Design review of a minibinder against a DUF4145 domain-containing protein

The target is a DUF4145 domain-containing protein from Arcobacteraceae.

Target sequence: MSLPKILIEHCIFYPLENCKNIELMILKGHLALELLMSFIVPDKNQSFYRKATFIQNISELEFIGESLLELNDIRNKLAHKYSFDVEKSNILKWSEKIITNLEYNKFAKHTKKIKIAHSFSALGAYIYEYSLKKGNN

Starting binder sequence: QSFMELLRLLLAAMRAHPPNRERYERIKAAVEEQKKKTTLTPEEEKEYEEIMAQMKEIVEKKENQ

In silico complex, binder last:
Amino acid sequence: MSLPKILIEHCIFYPLENCKNIELMILKGHLALELLMSFIVPDKNQSFYRKATFIQNISELEFIGESLLELNDIRNKLAHKYSFDVEKSNILKWSEKIITNLEYNKFAKHTKKIKIAHSFSALGAYIYEYSLKKGNN
Amino acid sequence: QSFMELLRLLLAAMRAHPPNRERYERIKAAVEEQKKKTTLTPEEEKEYEEIMAQMKEIVEKKENQ
């Protein structure tokens, strides 16, 4: 857990923490997670939606896949709106749900931006850890 | 293999946002520990060494600025 988490923190958390706004975090985080999802799924050329659906059908990763599908919906709505309102979007509820369900509660007192970045990092860590188990067996 | 793909991502992240020495040492230790658990082809071993060397250069350049 700690070793994969350290690597994912540098690959996801810190780059996202450096983003100027939450819109950019969503776009970059979505791309970073899709790269990691490609470590698990058989066809890398599939859409994010189809990759997330495949992951949701893996029993160990059902919550991860659900969270990825919700993220994909948030990202698509961002692309279809003239302006993005963080408070009216589901991104804050999405991040709270992930922190709670993946036992990242020590971050509950952080800013909205930091909690979002940790949510992406937590999902990434679960995806990567699963890929190591699958790839090594 | 996912370990090598993660290393490529890590290198790209370090080029964009170079870590300080303390963080680099934590990253290096984590990479080396994961490497012990991973079987690499000879081609992957060569790329691994090249990536580790580049990570070191990035940190050394930052320290000299």

All structures and effects on binding here are a model's predictions, presumably reasonable but never measured.

The predicted consequence of E5I+L6P is roughly preserved binding. In the binder's first helix, I5 keeps target F39 but gives up a salt bridge to target K44, while P6 keeps target L7 and loses target Y128. The binder shifts, and new contacts elsewhere may compensate. The starting design remains the parent, the best design so far, from which the next mutant is made.

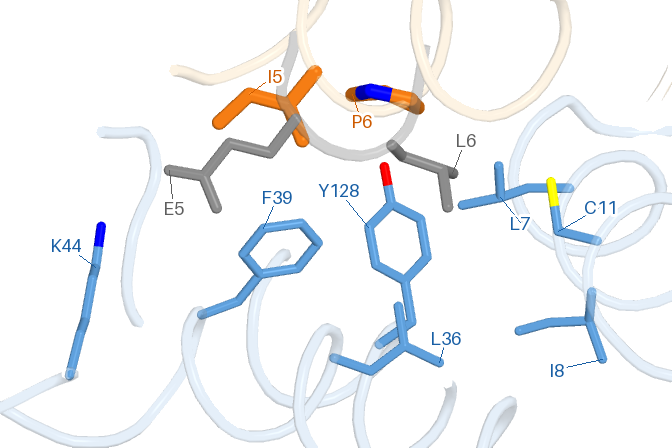
E5I+L6P near target L7, F39, K44 and Y128, with old side chains gray, new ones orange and target residues blue. Throughout, dashed lines are the polar contacts of just the one model drawn; some don't hold up in repeat predictions, and the text doesn't count them.

What L6Q+L9M does to predicted binding is strengthen it greatly. Binder Q6 keeps target L7, adds target L3 and replaces packing against target Y128 with a hydrogen bond. Binder M9 keeps target C11 and trades target L35 for L7. In the shifted pose, binder Q1 also hydrogen bonds to that tyrosine, whose hydroxyl plausibly suits amide partners. Neither mutation can be credited alone, and both enter the parent.

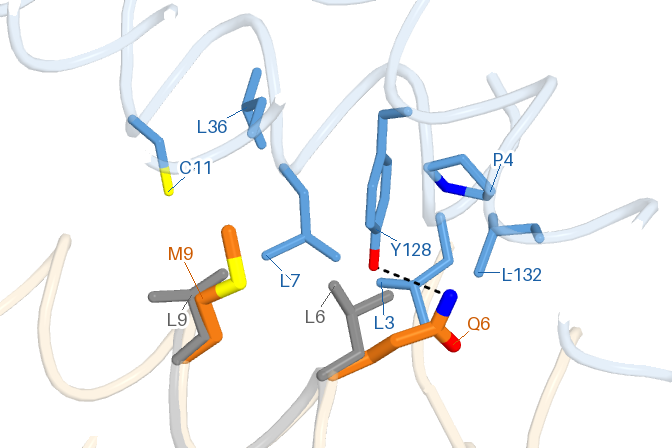
L6Q+L9M near target L3, L7, C11 and Y128, with the old binder laid onto the new pose.

In the F3Y+H17S mutant, the binder's hold is predicted to be weaker. Y3 meets target L3 as phenylalanine does, but S17, in the loop between the binder's helices, loses target P15 and the hydrogen bond to target N18. Serine may be too short, though its effect is not isolated.

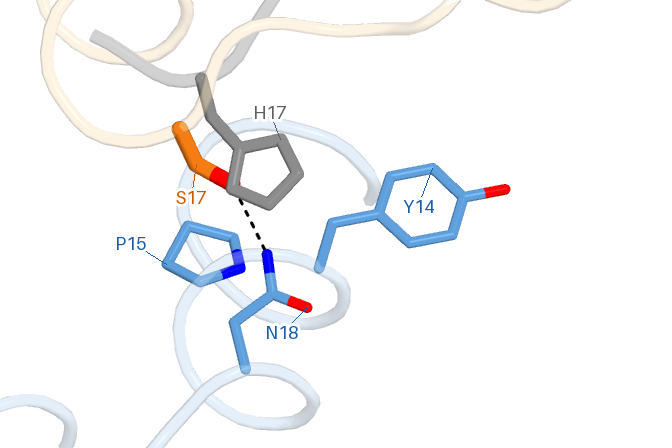
H17S beside target Y14, P15 and N18.

For R23H, the computed effect on binding is unfavorable. This second-helix position still rests against target Y14, but the salt bridge to target E17 disappears, probably because histidine is shorter and mostly uncharged. Binder Q6 also loses its hydrogen bond to target Y128.

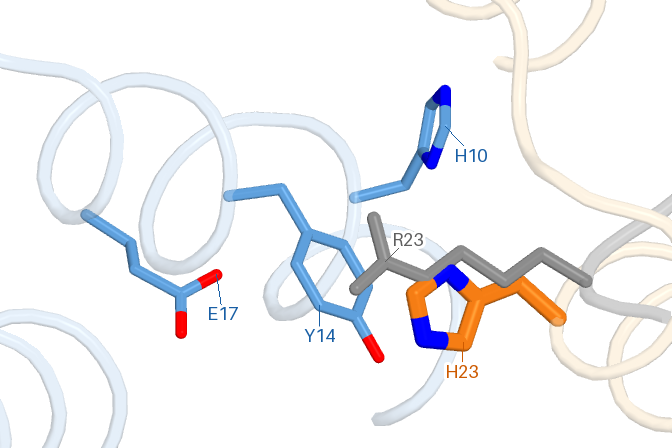
R23H beside target H10, Y14 and E17.

Q1F is strongly unfavorable for predicted binding. At the binder's N-terminus, phenylalanine still lies against target F39 and Y128 but cannot make glutamine's hydrogen bond to the latter. Binder R23 and R26 also lose polar links to target E17 and Y14, respectively. Aromatic packing appears to be a poor substitute here.

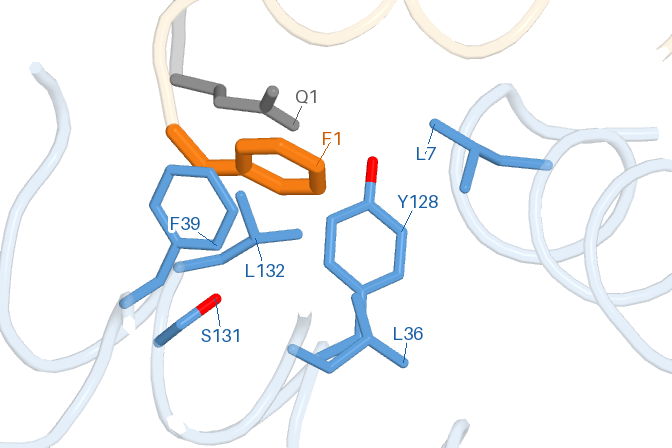
Q1F among target F39, Y128 and L132.

The binder is altered by A13Q, and its modelled grip is much loosened. Like alanine, glutamine at this first-helix position touches target C11, and it adds a backbone hydrogen bond with target H10, while binder L10 loses target I6. These contacts do not explain so large a drop, though the site may be cramped.

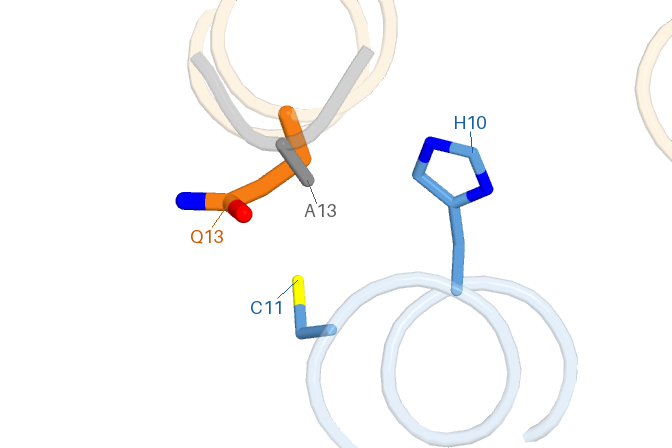
A13Q facing target H10 and C11.

The expected consequence of M9L+R23N is greatly weakened binding. Binder L9 keeps target L7 but exchanges target C11 for F39. Binder N23 touches target H10, giving up target Y14 and the salt bridge to target E17. That loss echoes R23H, although either mutation could contribute.

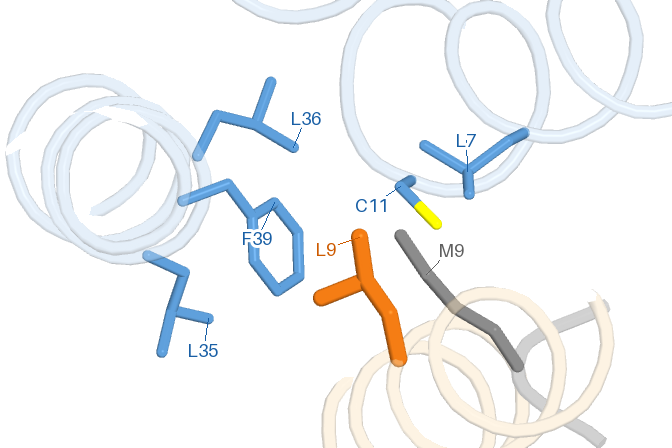
M9L among target L7, C11 and F39.

What R26M+A30W is predicted to do is weaken binding sharply. In the parent's second helix, R26 forms a salt bridge with target E9 and a hydrogen bond with target Y14, while A30 grazes the target's N-terminal end. The mutant cannot be placed reliably, so crowding by tryptophan or loss of charge are only possible explanations.

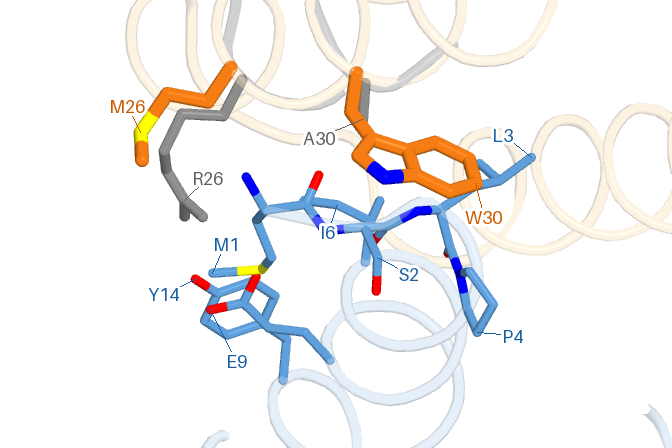
R26M+A30W laid onto the parent's pose, near target L3, I6, E9 and Y14.

In the R26K mutant, the computed hold is essentially unchanged. Lysine loses both links to target E9 and Y14 and only brushes target I6. Those links therefore seem dispensable, at least while the positive charge remains. The parent keeps R26.

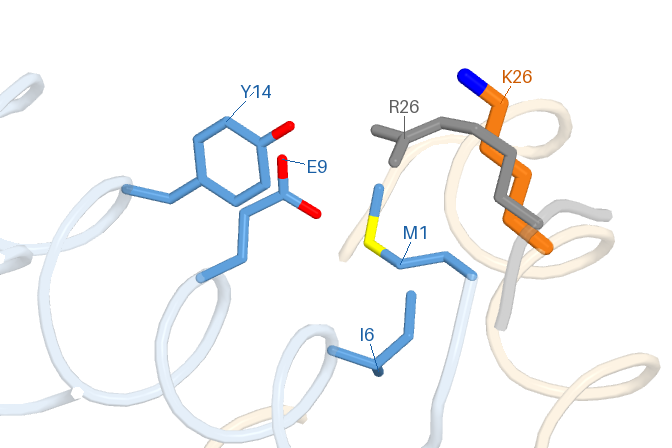
R26K near target I6, E9 and Y14.

For L10V, the predicted effect is strongly unfavorable. The parent's L10 reaches from the first helix to target I6 and L7, whereas the mutant has no dependable pose. Valine is shorter and less suited to helices, and either property could undermine this hydrophobic contact.

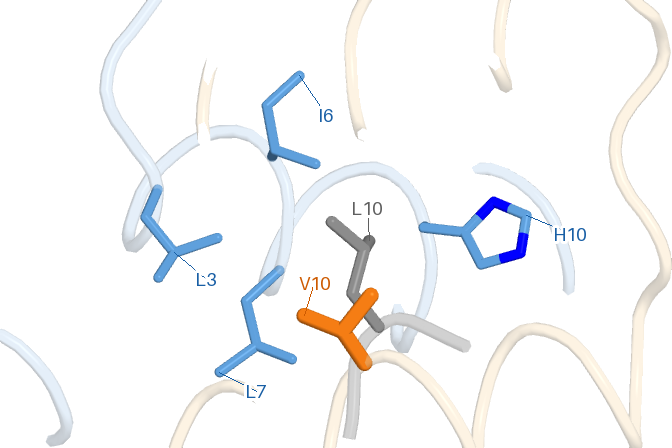
L10V near target I6, L7 and H10.

H17F is highly unfavorable for modelled binding. The ring keeps target P15 but leaves target N18 for target K28, L31 and A32, with a backbone hydrogen bond to target H10. The binder shifts and its Q1 loses target Y128, suggesting that the new packing comes at the expense of distant contacts.

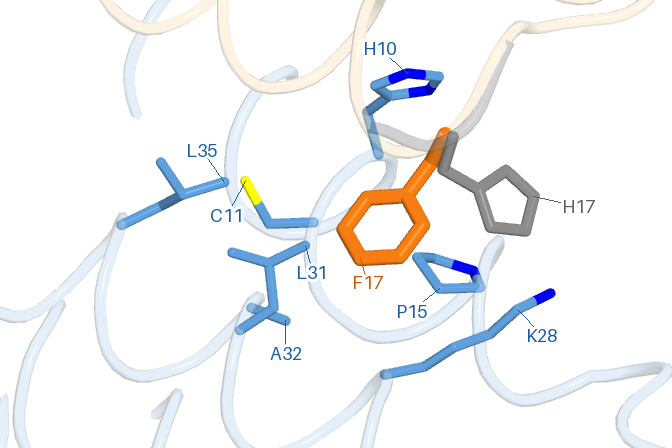
H17F near target P15, K28, L31 and A32, with the old binder laid onto the new pose.

Altering the binder by M9V+L10T greatly loosens its predicted grip. In the parent, these residues together cover target I6, L7 and C11. The mutant's placement is uncertain, but two short, beta-branched side chains would probably cover that patch poorly, in keeping with L10V.

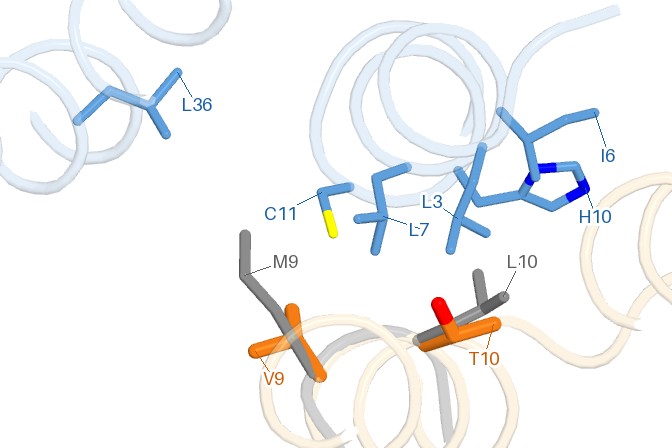
M9V+L10T laid onto the parent's pose, near target I6, L7 and C11.

The computed consequence of L10F+V31M is much weaker binding. Binder F10 keeps target I6 and L7 and adds target L3, which binder position 31 only skims before and after. However, the hydrogen bond from binder Q1 to target Y128 and the salt bridge from binder R23 to target E17 both go. Added bulk may disturb the fit, though the mutations are not separated.

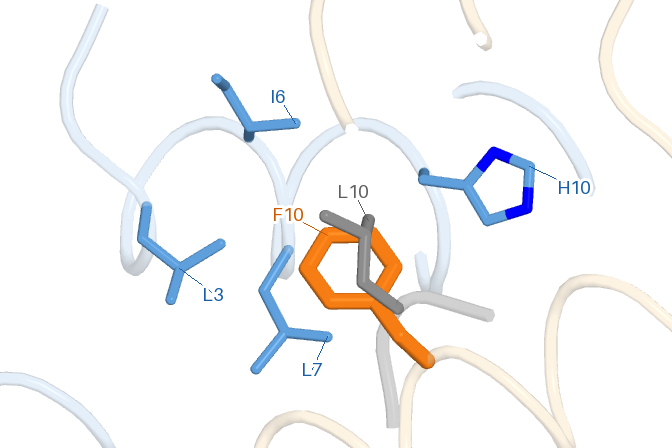
L10F among target L3, I6, L7 and H10.

What I27A does to expected binding is strengthen it greatly. This second-helix position still touches target H10, and binder M14 now does too. Binder M9 gains target Y128 and binder H17 hydrogen bonds to the backbone of target Y14, although binder L10 loses target I6. A smaller side chain plausibly lets the helices settle better. I27A joins L6Q+L9M in the parent.

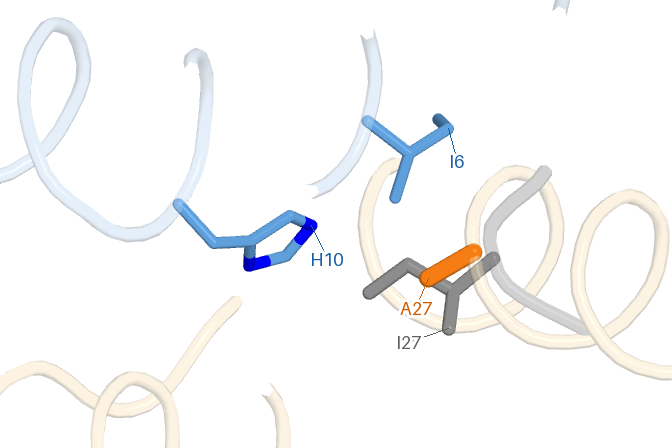
I27A beside target I6 and H10.

In the H17N mutant, the predicted hold is about the same. Histidine's contacts with target Y14 and P15 give way to a hydrogen bond with target N18. Taken with the serine and phenylalanine mutants, this suggests that a medium-sized polar residue suits the loop. The parent retains H17.

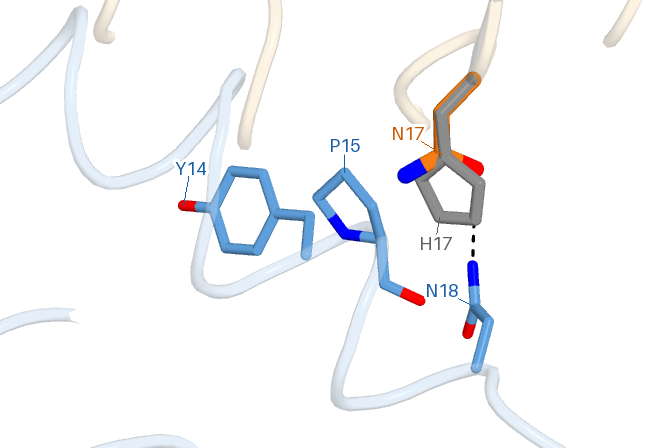
H17N beside target Y14, P15 and N18.

For Q1M, the modelled effect on binding is unfavorable. Methionine is close to glutamine in size and still contacts target F39 and Y128, but it lacks the hydrogen bond to the tyrosine. As with Q1F, the amide appears to matter.

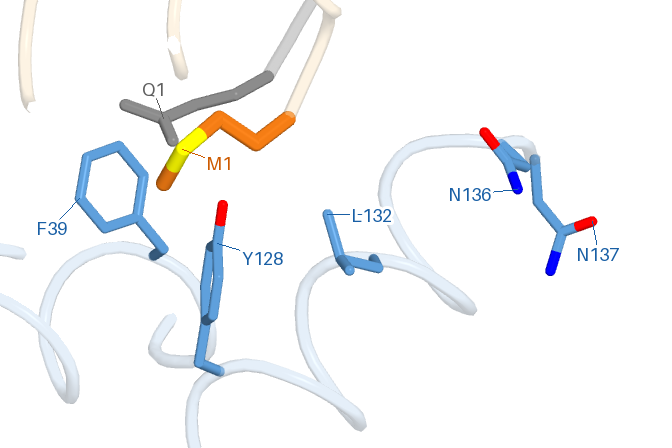
Q1M near target F39, Y128 and L132.

Q1M+M14L is unfavorable for predicted binding. The hydrogen bond from binder position 1 to target Y128 is again missing. L14, in the first helix, keeps methionine's contact with target H10, but binder P19 and A27 lose theirs. Since Q1M alone fares similarly, M14L shows no clear effect of its own.

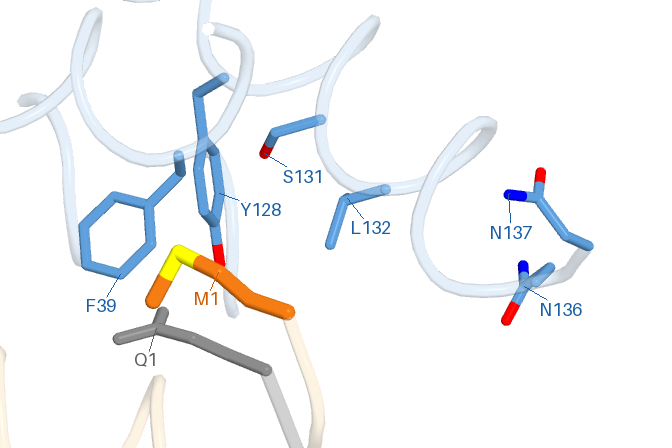
Q1M in the double mutant, near target F39, Y128 and L132.

The binder is altered by Q34E, and its expected grip stays much as it was. Either side chain reaches from the second helix to target L3, presumably through the carbon stem they share. Binder M9 loses target Y128 at no evident cost. The mutation is not carried forward.

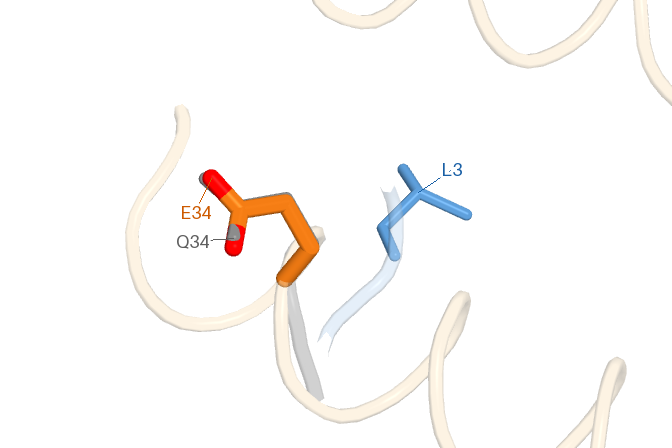
Q34E beside target L3.

The predicted consequence of Q1L+R23E is severely weakened binding. Binder L1 loses the hydrogen bond and only grazes target F39, Y128 and L132. Binder E23 keeps target Y14 but puts a negative charge beside target E17, where arginine forms a salt bridge. Both changes probably hurt, in unknown proportions.

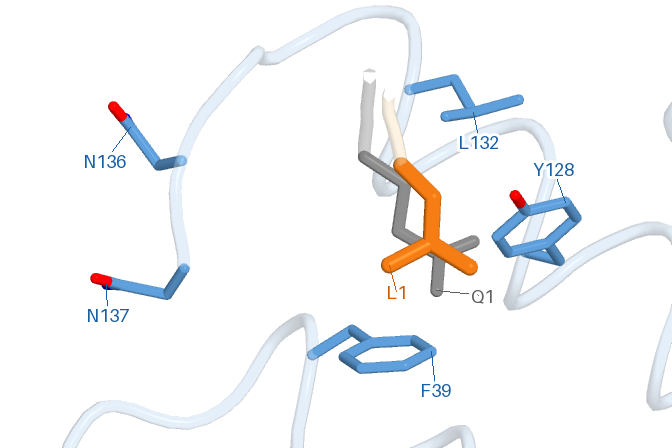
Q1L near target F39, Y128 and L132.

The best design of the series is L6Q+L9M+I27A, which has a confidently modelled interface and is predicted to bind far better than the start.

Final binder sequence: QSFMEQLRMLLAAMRAHPPNRERYERAKAAVEEQKKKTTLTPEEEKEYEEIMAQMKEIVEKKENQ

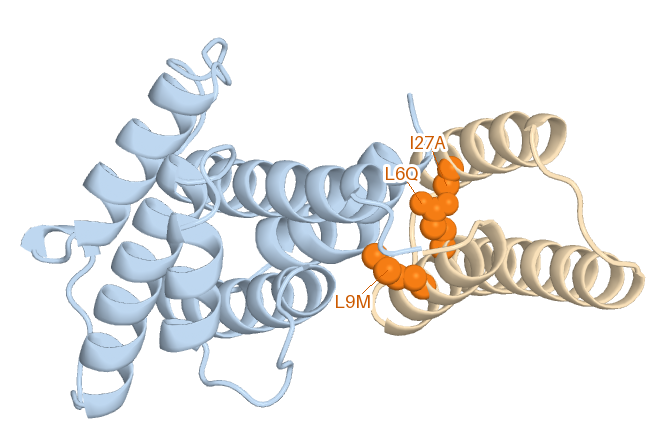
The whole final complex, with the target pale blue, the binder pale orange and side chains that differ from the start as orange spheres.

The predictions favor a binder with a closely fitted hydrophobic middle and polar contacts at both ends. At one end, binder Q1 and Q6 hydrogen bond to target Y128, with the more direct evidence for Q1. In the middle, binder M9 and L10 cover target L7, H10 and C11, while alanine is preferred at binder positions 13 and 27, next to target H10. At the other end, binder R23 lies against target Y14 and pairs with target E17, and binder position 17 accepts histidine or asparagine. Binder positions 26 and 34 tolerate lysine and glutamate, respectively.

The predictions argue against hydrophobic residues at binder position 1, shortening L10, larger side chains at 13 or 27, phenylalanine at 17 and removing the positive charge at 23. Extra bulk at binder positions 10 and 30 also looks risky, though only double mutants support that. Several mutants gain local contacts yet fare worse, so a mutation is best judged by the fit of the whole interface.